# Side-chain changes in a minibinder designed against CutA

The target is the divalent cation tolerance protein CutA from a Planctomycetota bacterium.

Target sequence: MSDSTTNWIQVENLVEISTTFPDDIIADDVAEVLVQRGLVACAQVSGPIQSTYLWKGAYEQCSEHKLCVKTTLERMPAVVDLIRSRHPYEVPEITARRYHWMTEDYASWIIEATKPT

Starting binder sequence: DYLVDALRAMPPEDQERWAKAAAEFIYAYREGEKKKKKAQKALAEAKKILHQYLSPEDSAELDGMDDEQARRALARLYMVYMQILYRERGLSKR

Backbone model:
């Protein structure tokens, strides 16, 4: 992490990917694997959260944990593939959002942390 | 994966008992020294169940793991158990 001057810049190829799990055991495991493999720069697990939805006609209300990761558009397909392979749900929530602004040193760190080896 | 094979060989009641012990270990292990005895007891129970479905060679490999290796292995196996519940046994969740 750089201690030099920090600029607020526009970015185009940096994303957040989000998913939810039934507990933090699975969320933590996926977070660890994603970071250790260099697929994401950062993985954040939060929760518990309460989820409410209709599934196949039934009202459901349950506790979940959210995993949010920061990476590049280039790495996104591999991240989604790993999340799907380790996800217990039939139709898991896996969504992505593109960042538009970020501090320059943080953006540089994400890029460096996720470079292919 | 010999651990996945062992899990799948278990009847559902043993799978559930194993999953409870594995989760107890993982949660207690996070607490460090505060919950060390609880973590060791839970790990021993999870291993005891697995040993019933492992060859002697695979049991020795499991027993050779330190606690951090065991935590990672059991967390991954716990994920497989949850996949069985949600994808194969129709646990009602998306």
């Amino acid at each position: 992490m750089s201690d030099s001057t920090t600029n607020w810049i526009q970015v185009e190829n940096l994303v957040e990917i989000s998913t939810t799990f039934p507990d933090d055991i699975i969320a933590d495991d996926v977070a660890e694997v994603l970071v250790q493999r260099g697929l994401v720069a950062c993985a954040q697990v939060s929760g518990p959260i309460q989820s409410t939805y209709l599934w196949k006609g039934a009202y459901e209300q349950c506790s979940e944990h959210k995993l949010c990761v920061k990476t590049t558009l280039e790495r996104m397909p591999a991240v989604v593939d790993l999340i799907r392979s380790r996800h217990p749900y039939e139709v898991p929530e896996i969504t992505a959002r593109r960042y538009h602004w970020m501090t320059e040193d943080y953006a540089s760190w994400i890029i460096e942390a996720t470079k292919p080896t | 994966d010999y651990l996945v094979d062992a899990l799948r060989a278990m009847p559902p009641e043993d799978q559930e008992r194993w999953a409870k012990a594995a989760a107890e270990f993982i949660y207690a292990y996070r607490e460090g020294e505060k919950k060390k005895k609880k973590a060791q007891k839970a790990l021993a129970e999870a291993k005891k169940i697995l040993h019933q479905y492992l060859s002697p060679e695979d049991s020795a490999e499991l027993d050779g793991m330190d606690d951090e290796q065991a935590r990672r292995a059991l967390a991954r196996l716990y994920m497989v158990y949850m996949q069985i519940l949600y994808r194969e046994r129709g646990l009602s969740k998306r």

Nothing here rests on experiment, as every structure and every outcome is a computed prediction.

## Arg71Asn, Met79Phe and Tyr86Ile

All three changes lie in helix 5 of the starting binder, the initial parent. Arg71 forms a salt bridge with target Glu32, Met79 rests on target Ile26 and Arg86, and Tyr86 covers target Pro22, Pro88 and Tyr89. Predicted affinity decreases sharply. The mutant cannot be placed reliably on the target, so the contacts offer no explanation.

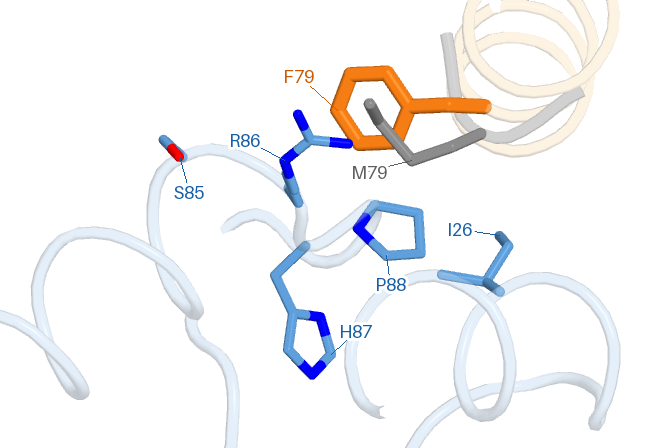
Met79Phe near target Ile26, Arg86 and Pro88, with the old side chain in gray, the new one in orange and target residues in blue. Dashes in these pictures mark polar contacts in a single prediction; some don't hold up in repeat predictions, and the text doesn't count them.

## Arg71Asn, Gln83Tyr and Lys93Tyr

In the parent, Arg71 pairs with target Glu32, Gln83 in helix 5 hydrogen-bonds to the backbone of target Ser85 and His87, and Lys93 in the terminal loop lies against target Cys62 and Tyr89. The modelled interaction gets weaker. Asn71 and Tyr93 find no lasting partner, and Tyr83 only grazes target His87 and Pro88. The lost polar contacts probably contribute, although their shares cannot be separated.

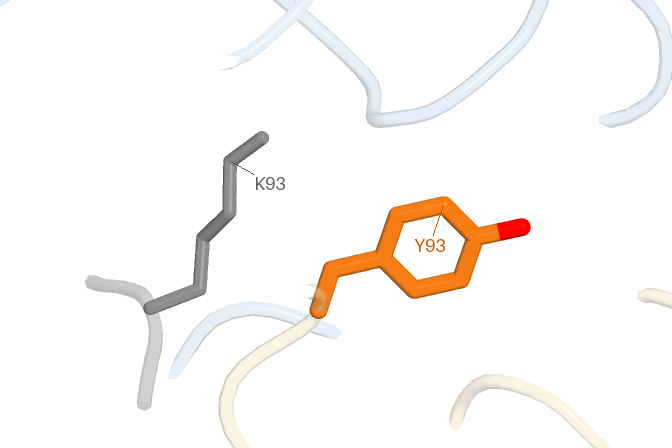
Lys93Tyr, with the parent overlaid on the mutant's pose and no target residue near enough to draw.

## Tyr27Phe, Arg71Tyr and Arg94Ala

Binder Tyr27, in helix 2, hydrogen-bonds to target Asp24, and Arg71 pairs with target Glu32. The terminal Arg94 forms salt bridges with target Glu64 and Glu93 and also contacts Thr20, Trp55, Tyr89 and Glu90. A large decrease in predicted affinity follows. No dependable binding pose emerges; removing polar groups at three separate sites is a plausible cause.

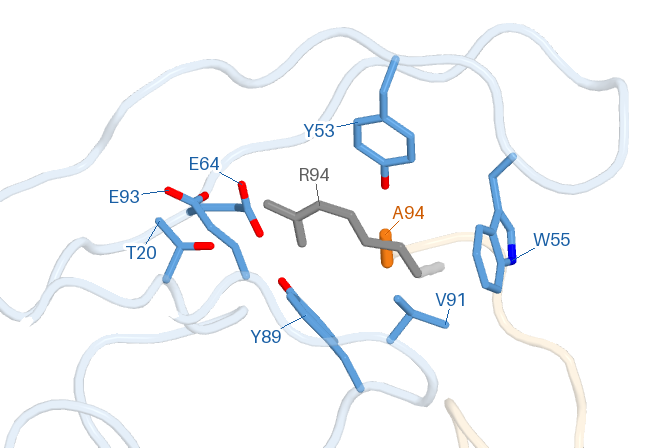
Arg94Ala among target residues including Thr20, Trp55, Glu64 and Glu93.

## Arg71Leu

This mutant replaces only the helix 5 arginine that pairs with target Glu32. Predicted affinity decreases. Leu71 makes no persistent contact, which suggests that a shorter, uncharged side chain cannot compensate for the salt bridge in this parent.

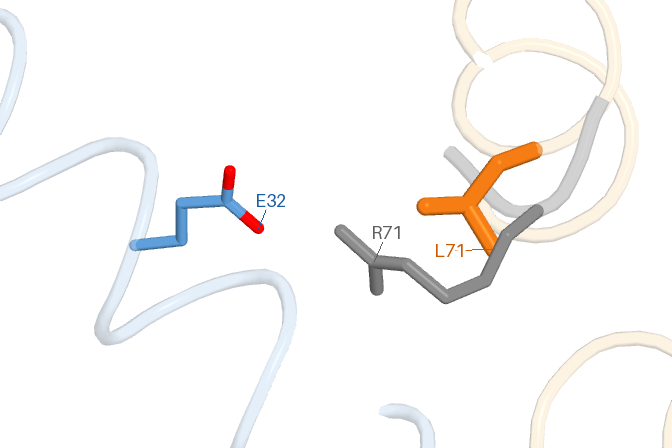
Arg71Leu beside target Glu32.

## Arg94Met

Methionine takes the place of the binder's last residue, which pairs with target Glu64 and Glu93 and lies against Trp55 and Tyr89. The modelled interaction is essentially unchanged. Met94 merely brushes target Trp55, Glu90 and Val91, so the arginine's many contacts appear to add little net benefit. At a flexible chain end, the cost of ordering and desolvating a charged group may cancel what it gains.

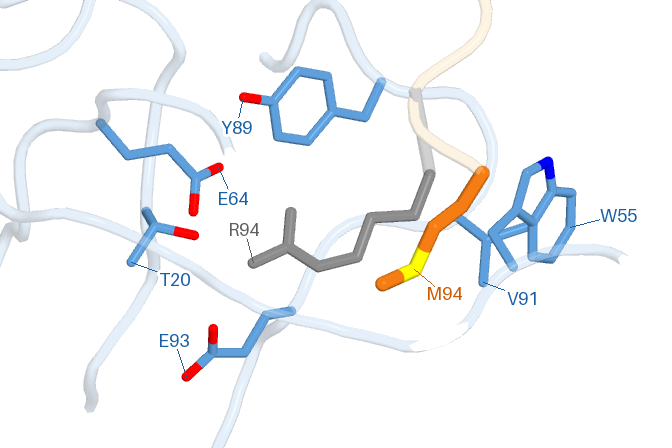
Arg94Met with target Trp55, Glu64, Val91 and Glu93.

## Lys93Arg

Binder Lys93, which lies against target Cys62 and Tyr89, is exchanged for another positively charged residue. Predicted affinity stays about level. Arg93 rests on target Trp55 instead, and binder Tyr27 gains packing against target Asp24. The loop seems to trade one contact surface for another of similar value, and the parent is kept.

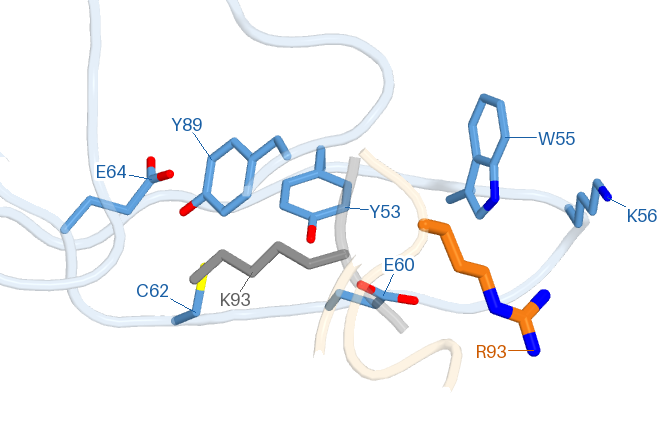
Lys93Arg near target Trp55, Cys62 and Tyr89.

## Lys93Trp

Here a large aromatic ring replaces the same lysine beside target Cys62 and Tyr89. There is no appreciable shift in predicted affinity. Trp93 keeps only the Cys62 contact, and binder Gln83 loses its hydrogen bond to the backbone of target His87. Positive charge appears dispensable at this position, and added bulk brings no evident gain.

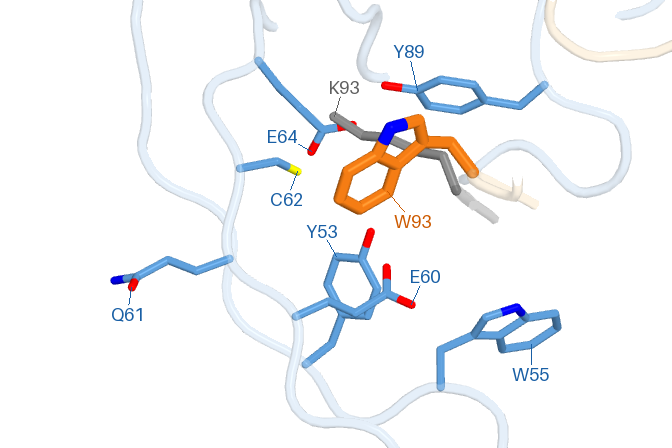
Lys93Trp near target Trp55, Cys62 and Tyr89.

## Tyr27Ser, Gln83His and Arg87Ala

The parent's Tyr27 contacts target Asp24 and Ile25. In helix 5, Gln83 hydrogen-bonds to the target backbone at Ser85 and His87, and Arg87 does so at Arg84 and His87. With these changes the modelled interaction gets weaker. Ser27 only skims target Ile25, as His83 and Ala87 do target Pro88, and binder Arg30 loses its bond to the backbone of target Asp24. New packing by binder Ala23, Met79 and Met82 apparently fails to offset the missing hydrogen bonds.

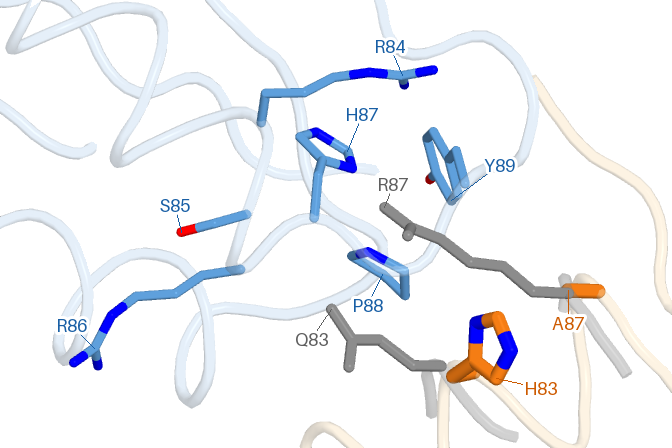
Arg87Ala and Gln83His along the target segment from Arg84 to Tyr89.

## Ala23Met, Arg30Tyr and Ser92Asn

In binder helix 2, Ala23 lightly touches target Ile25, and Arg30 forms salt bridges with target Asp24 and Asp28. Ser92, in the terminal loop, hydrogen-bonds to target Glu60. Predicted affinity decreases greatly. The pose is too uncertain to assign contacts, although loss of the Arg30 charge beside two aspartates may be part of the reason.

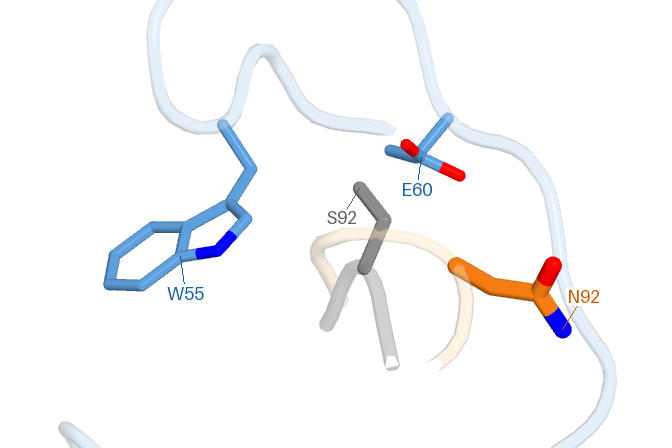
Ser92Asn with target Trp55 and Glu60.

## Arg30Met

This change alters binder Arg30 alone, the partner of target Asp24 and Asp28. The result is a weaker modelled interaction. Met30 holds no stable contact with the target. Methionine keeps much of the arginine's length but none of its charge, so this acidic patch probably favors a cationic hydrogen-bond donor.

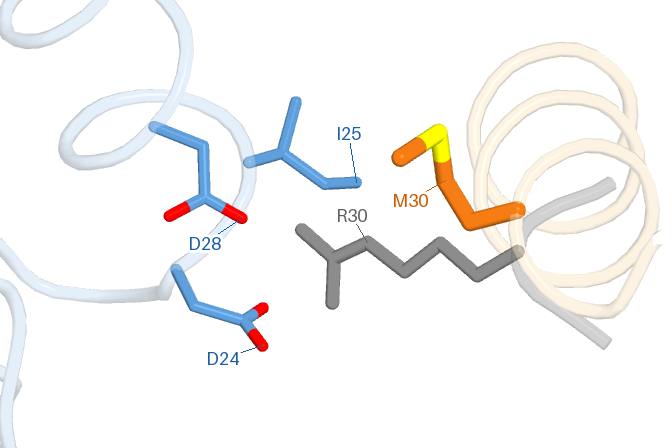
Arg30Met opposite target Asp24, Ile25 and Asp28.

## Arg71Gln, Met82Leu and Tyr86Phe

Along binder helix 5, Arg71 pairs with target Glu32, Met82 sits on target Pro22 and Ile26, and Tyr86 covers target Pro22, Pro88 and Tyr89. Predicted affinity decreases for this mutant. Phe86 preserves the tyrosine's packing and Leu82 meets target Ile26 and Pro88, but Gln71 has no steady partner. Binder Ala75 and Gln83 also lose contacts. The missing salt bridge is a likely contributor, given the result with Arg71Leu.

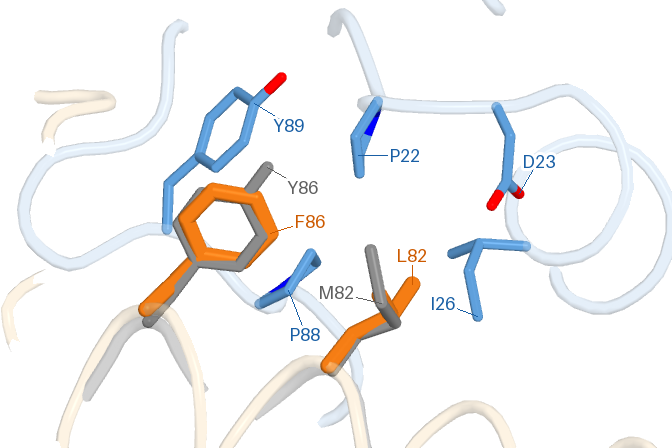
Tyr86Phe and Met82Leu with target Pro22, Ile26, Pro88 and Tyr89.

## Ile26Leu

Binder Ile26, which rests against target Ile25 from helix 2, is swapped for its isomer. The modelled interaction gets weaker. Leu26 scarcely reaches target Ile25, and binder Met79 loses contact with target Ile26. Because size and hydrophobicity hardly differ, the position of the side-chain branch probably determines the fit.

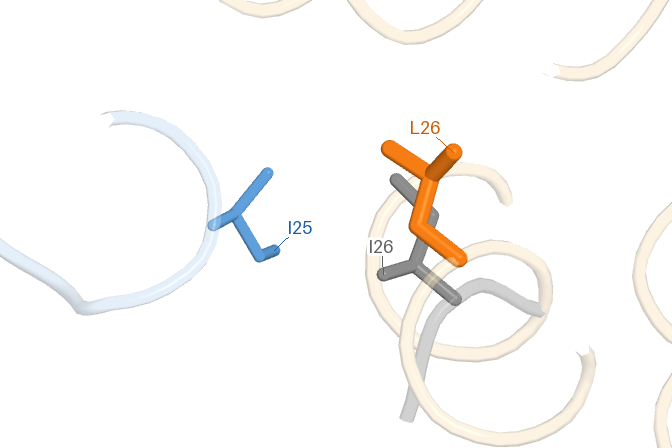
Ile26Leu next to target Ile25.

## Met79Asp, Lys93Arg and Arg94Ala

In the parent, Met79 contacts target Ile26 and Arg86, Lys93 touches target Cys62 and Tyr89, and Arg94 pairs with target Glu64 and Glu93. The modelled interaction gets much weaker, and no trustworthy pose is found. A carboxylate beside the nonpolar target Ile26 is a reasonable suspect, since Lys93Arg and Arg94Met are each tolerated. Neither Met79Asp nor Arg94Ala is tested alone, however.

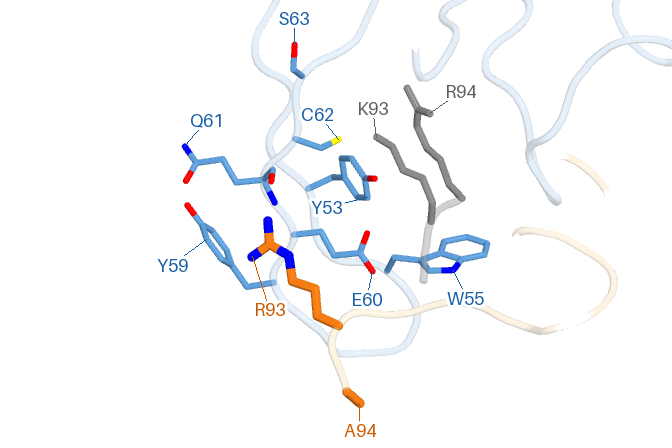
Arg94Ala and Lys93Arg, with the mutant overlaid on the parent's pose, near target Tyr53, Trp55, Glu60 and Cys62.

## Tyr27Arg

The binder's Tyr27 hydrogen-bonds to target Asp24 and leans on Ile25 from helix 2. With arginine in its place, predicted affinity increases. Arg27 forms a salt bridge with target Asp24 and keeps the Ile25 contact, although binder Met79 no longer touches target Ile26. Arginine probably suits this site because its charged tip complements the aspartate while its aliphatic stem can cover the isoleucine. This mutant becomes the parent.

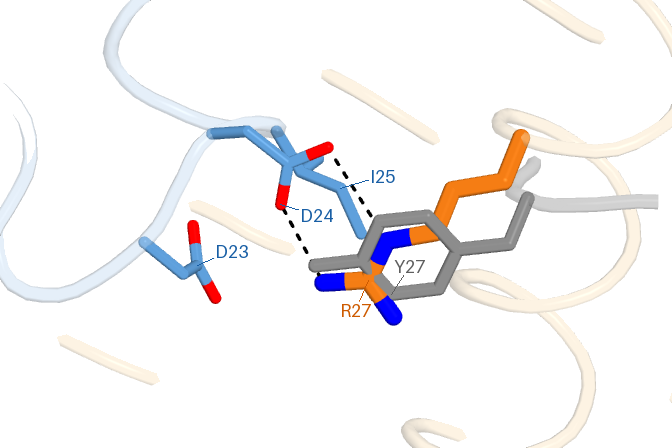
Tyr27Arg facing target Asp23, Asp24 and Ile25.

## Lys93Arg in the Arg27 background

Arginine again replaces the loop lysine that lies against target Cys62 and Tyr89. The modelled interaction remains about as strong as the parent's. Arg93 moves onto target Trp55 as before, and binder Arg76 stops packing against target Arg86. The two loop arrangements again seem equivalent, and the change is not carried forward.

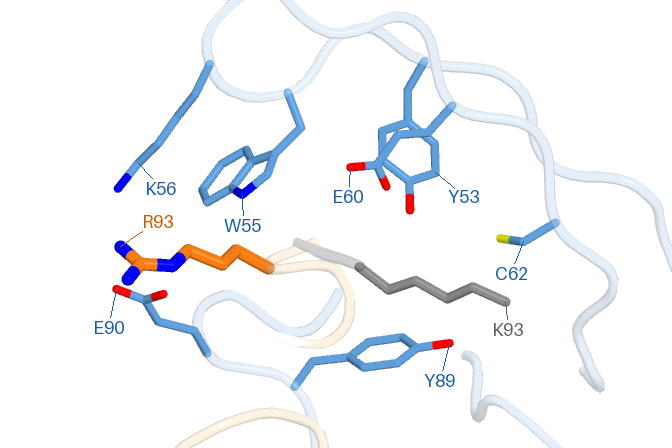
Lys93Arg with target Trp55, Cys62, Tyr89 and Glu90.

## Met79Tyr

In the current parent, Met79 of helix 5 contacts only target Arg86. On changing it to tyrosine, predicted affinity decreases. Tyr79 reaches both target Ile26 and Arg86, and binder Ala23 gains contact with target Ile25. However, binder Ala75, Arg76 and Met82 lose their packing against target Asp29, Arg86 and Pro22, respectively. With these neighbors, the rigid ring may unseat the surrounding helix.

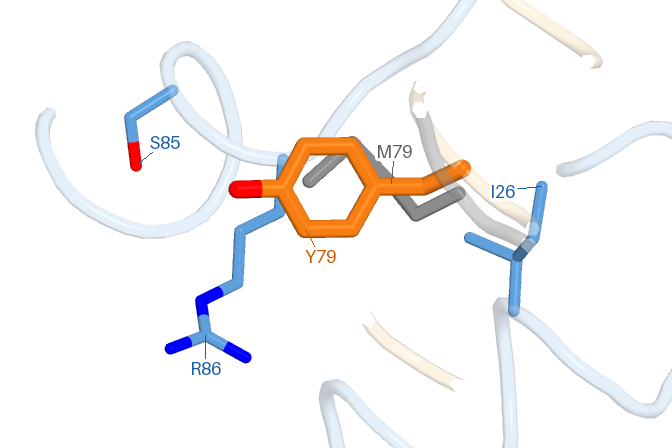
Met79Tyr beside target Ile26, Ser85 and Arg86.

## Ala23Lys, Arg72Pro and Tyr78Met

Binder Ala23 and Arg72 make only marginal contact with target Ile25 and Gln36, respectively. Tyr78, in helix 5, hydrogen-bonds to target Asp23 and nestles against Asp23, Ile25 and Ile26. Predicted affinity decreases steeply. Lys23 pairs with target Asp23 and contacts Ile25, but Pro72 and Met78 hardly touch the target, and binder Ser92 loses its bond to target Glu60. Loss of the tyrosine ring and a helix-disrupting proline could each outweigh the new salt bridge.

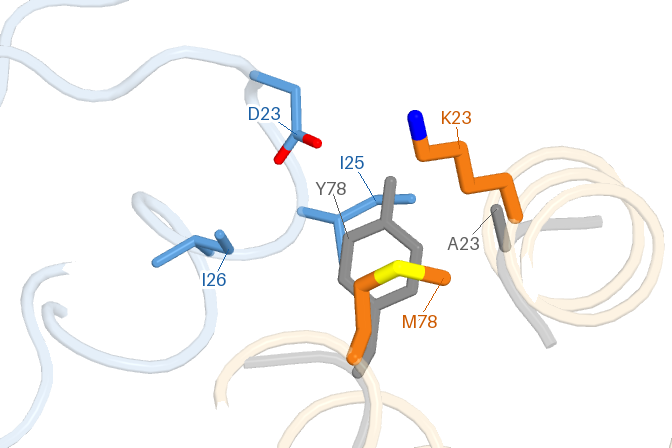
Tyr78Met and Ala23Lys around target Asp23, Ile25 and Ile26.

## Arg27Lys, Arg76Tyr and Arg87Asp

Three binder arginines change together. Arg27 pairs with target Asp24, Arg76 lies against the like-charged target Arg86, and Arg87 hydrogen-bonds to the backbone of target Arg84 and His87. The modelled interaction gets far weaker. Lys27 retains the salt bridge and packing of Arg27, whereas Tyr76 and Asp87 make no lasting contact. An aspartate side chain cannot donate hydrogen bonds to backbone carbonyls, which makes Arg87Asp a plausible but unproven cause.

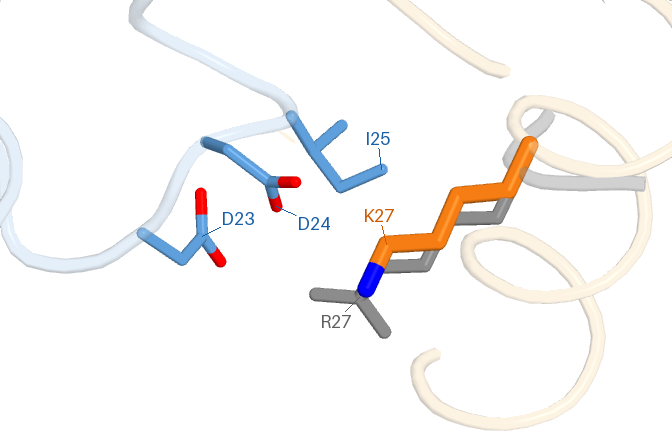
Arg27Lys facing target Asp23, Asp24 and Ile25.

## Gln52Glu, Ala75Leu and Met79Tyr

Binder Gln52, in helix 3, has no regular contact with the target. In helix 5, Ala75 touches target Asp29 and Met79 touches target Arg86. Predicted affinity increases, and all three changes are kept.

Leu75 packs against target Asp29, while Tyr79 contacts target Ile26, Asp29 and Arg86 and hydrogen-bonds to Asp29. Glu52 remains without a partner. Binder Arg71 loses its salt bridge, but two like-charge encounters also disappear: binder Glu68 with target Glu32, and binder Arg76 with target Arg86. Since Met79Tyr alone lowers predicted affinity, context evidently matters. Leu75 may seat the helix so that the tyrosine hydroxyl reaches target Asp29, although a role for Glu52 cannot be excluded.

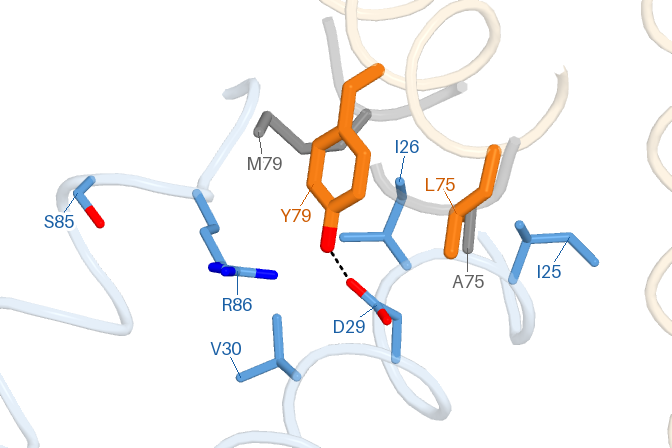
Met79Tyr and Ala75Leu with target Ile26, Asp29 and Arg86.

## The resulting design

The best design overall carries Tyr27Arg, Gln52Glu, Ala75Leu and Met79Tyr. Its interface is modelled with confidence, and its predicted affinity is far higher than that of the starting binder.

Final binder sequence: DYLVDALRAMPPEDQERWAKAAAEFIRAYREGEKKKKKAQKALAEAKKILHEYLSPEDSAELDGMDDEQARRALLRLYYVYMQILYRERGLSKR

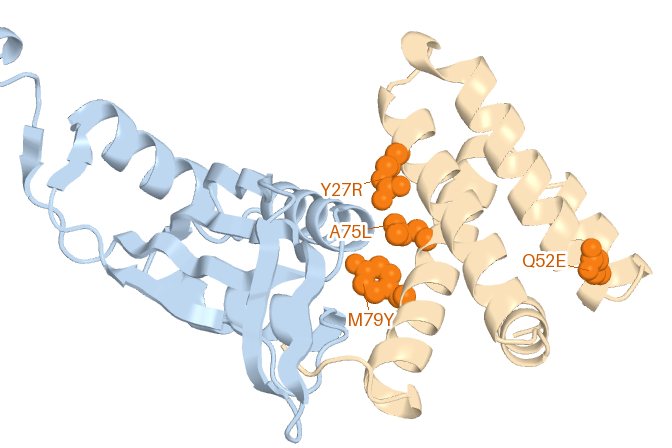
The whole final complex, with the target in pale blue, the binder in pale orange and side chains that differ from the start as orange spheres.

## What the predictions favor against CutA

Binder helices 2 and 5 carry most of the modelled interface. On helix 2, the predictions favor long, positively charged side chains at positions 27 and 30, facing target Asp24 and Asp28. Isoleucine is preferred to leucine at position 26, against target Ile25.

On helix 5, they favor nonpolar packing combined with hydrogen-bond donors. Binder Tyr78, Met82 and Tyr86 cover the surface around target Pro22, Ile25, Ile26 and Pro88, and Arg87 bonds to the target backbone from His87 to Tyr89. Support for these four comes only from their contacts and from combined changes. Tyr79 is favored in the company of Leu75 and Glu52, where it hydrogen-bonds to target Asp29. The Arg71 salt bridge appears useful in the starting binder but is absent from the final model, and terminal positions 93 and 94 tolerate the single changes tried.

The predictions argue against removing the charge at binder position 30 or introducing Tyr79 on its own. Less directly, they disfavor acidic residues at positions 79 and 87, proline within helix 5, and loss of the aromatic rings at positions 78 and 86.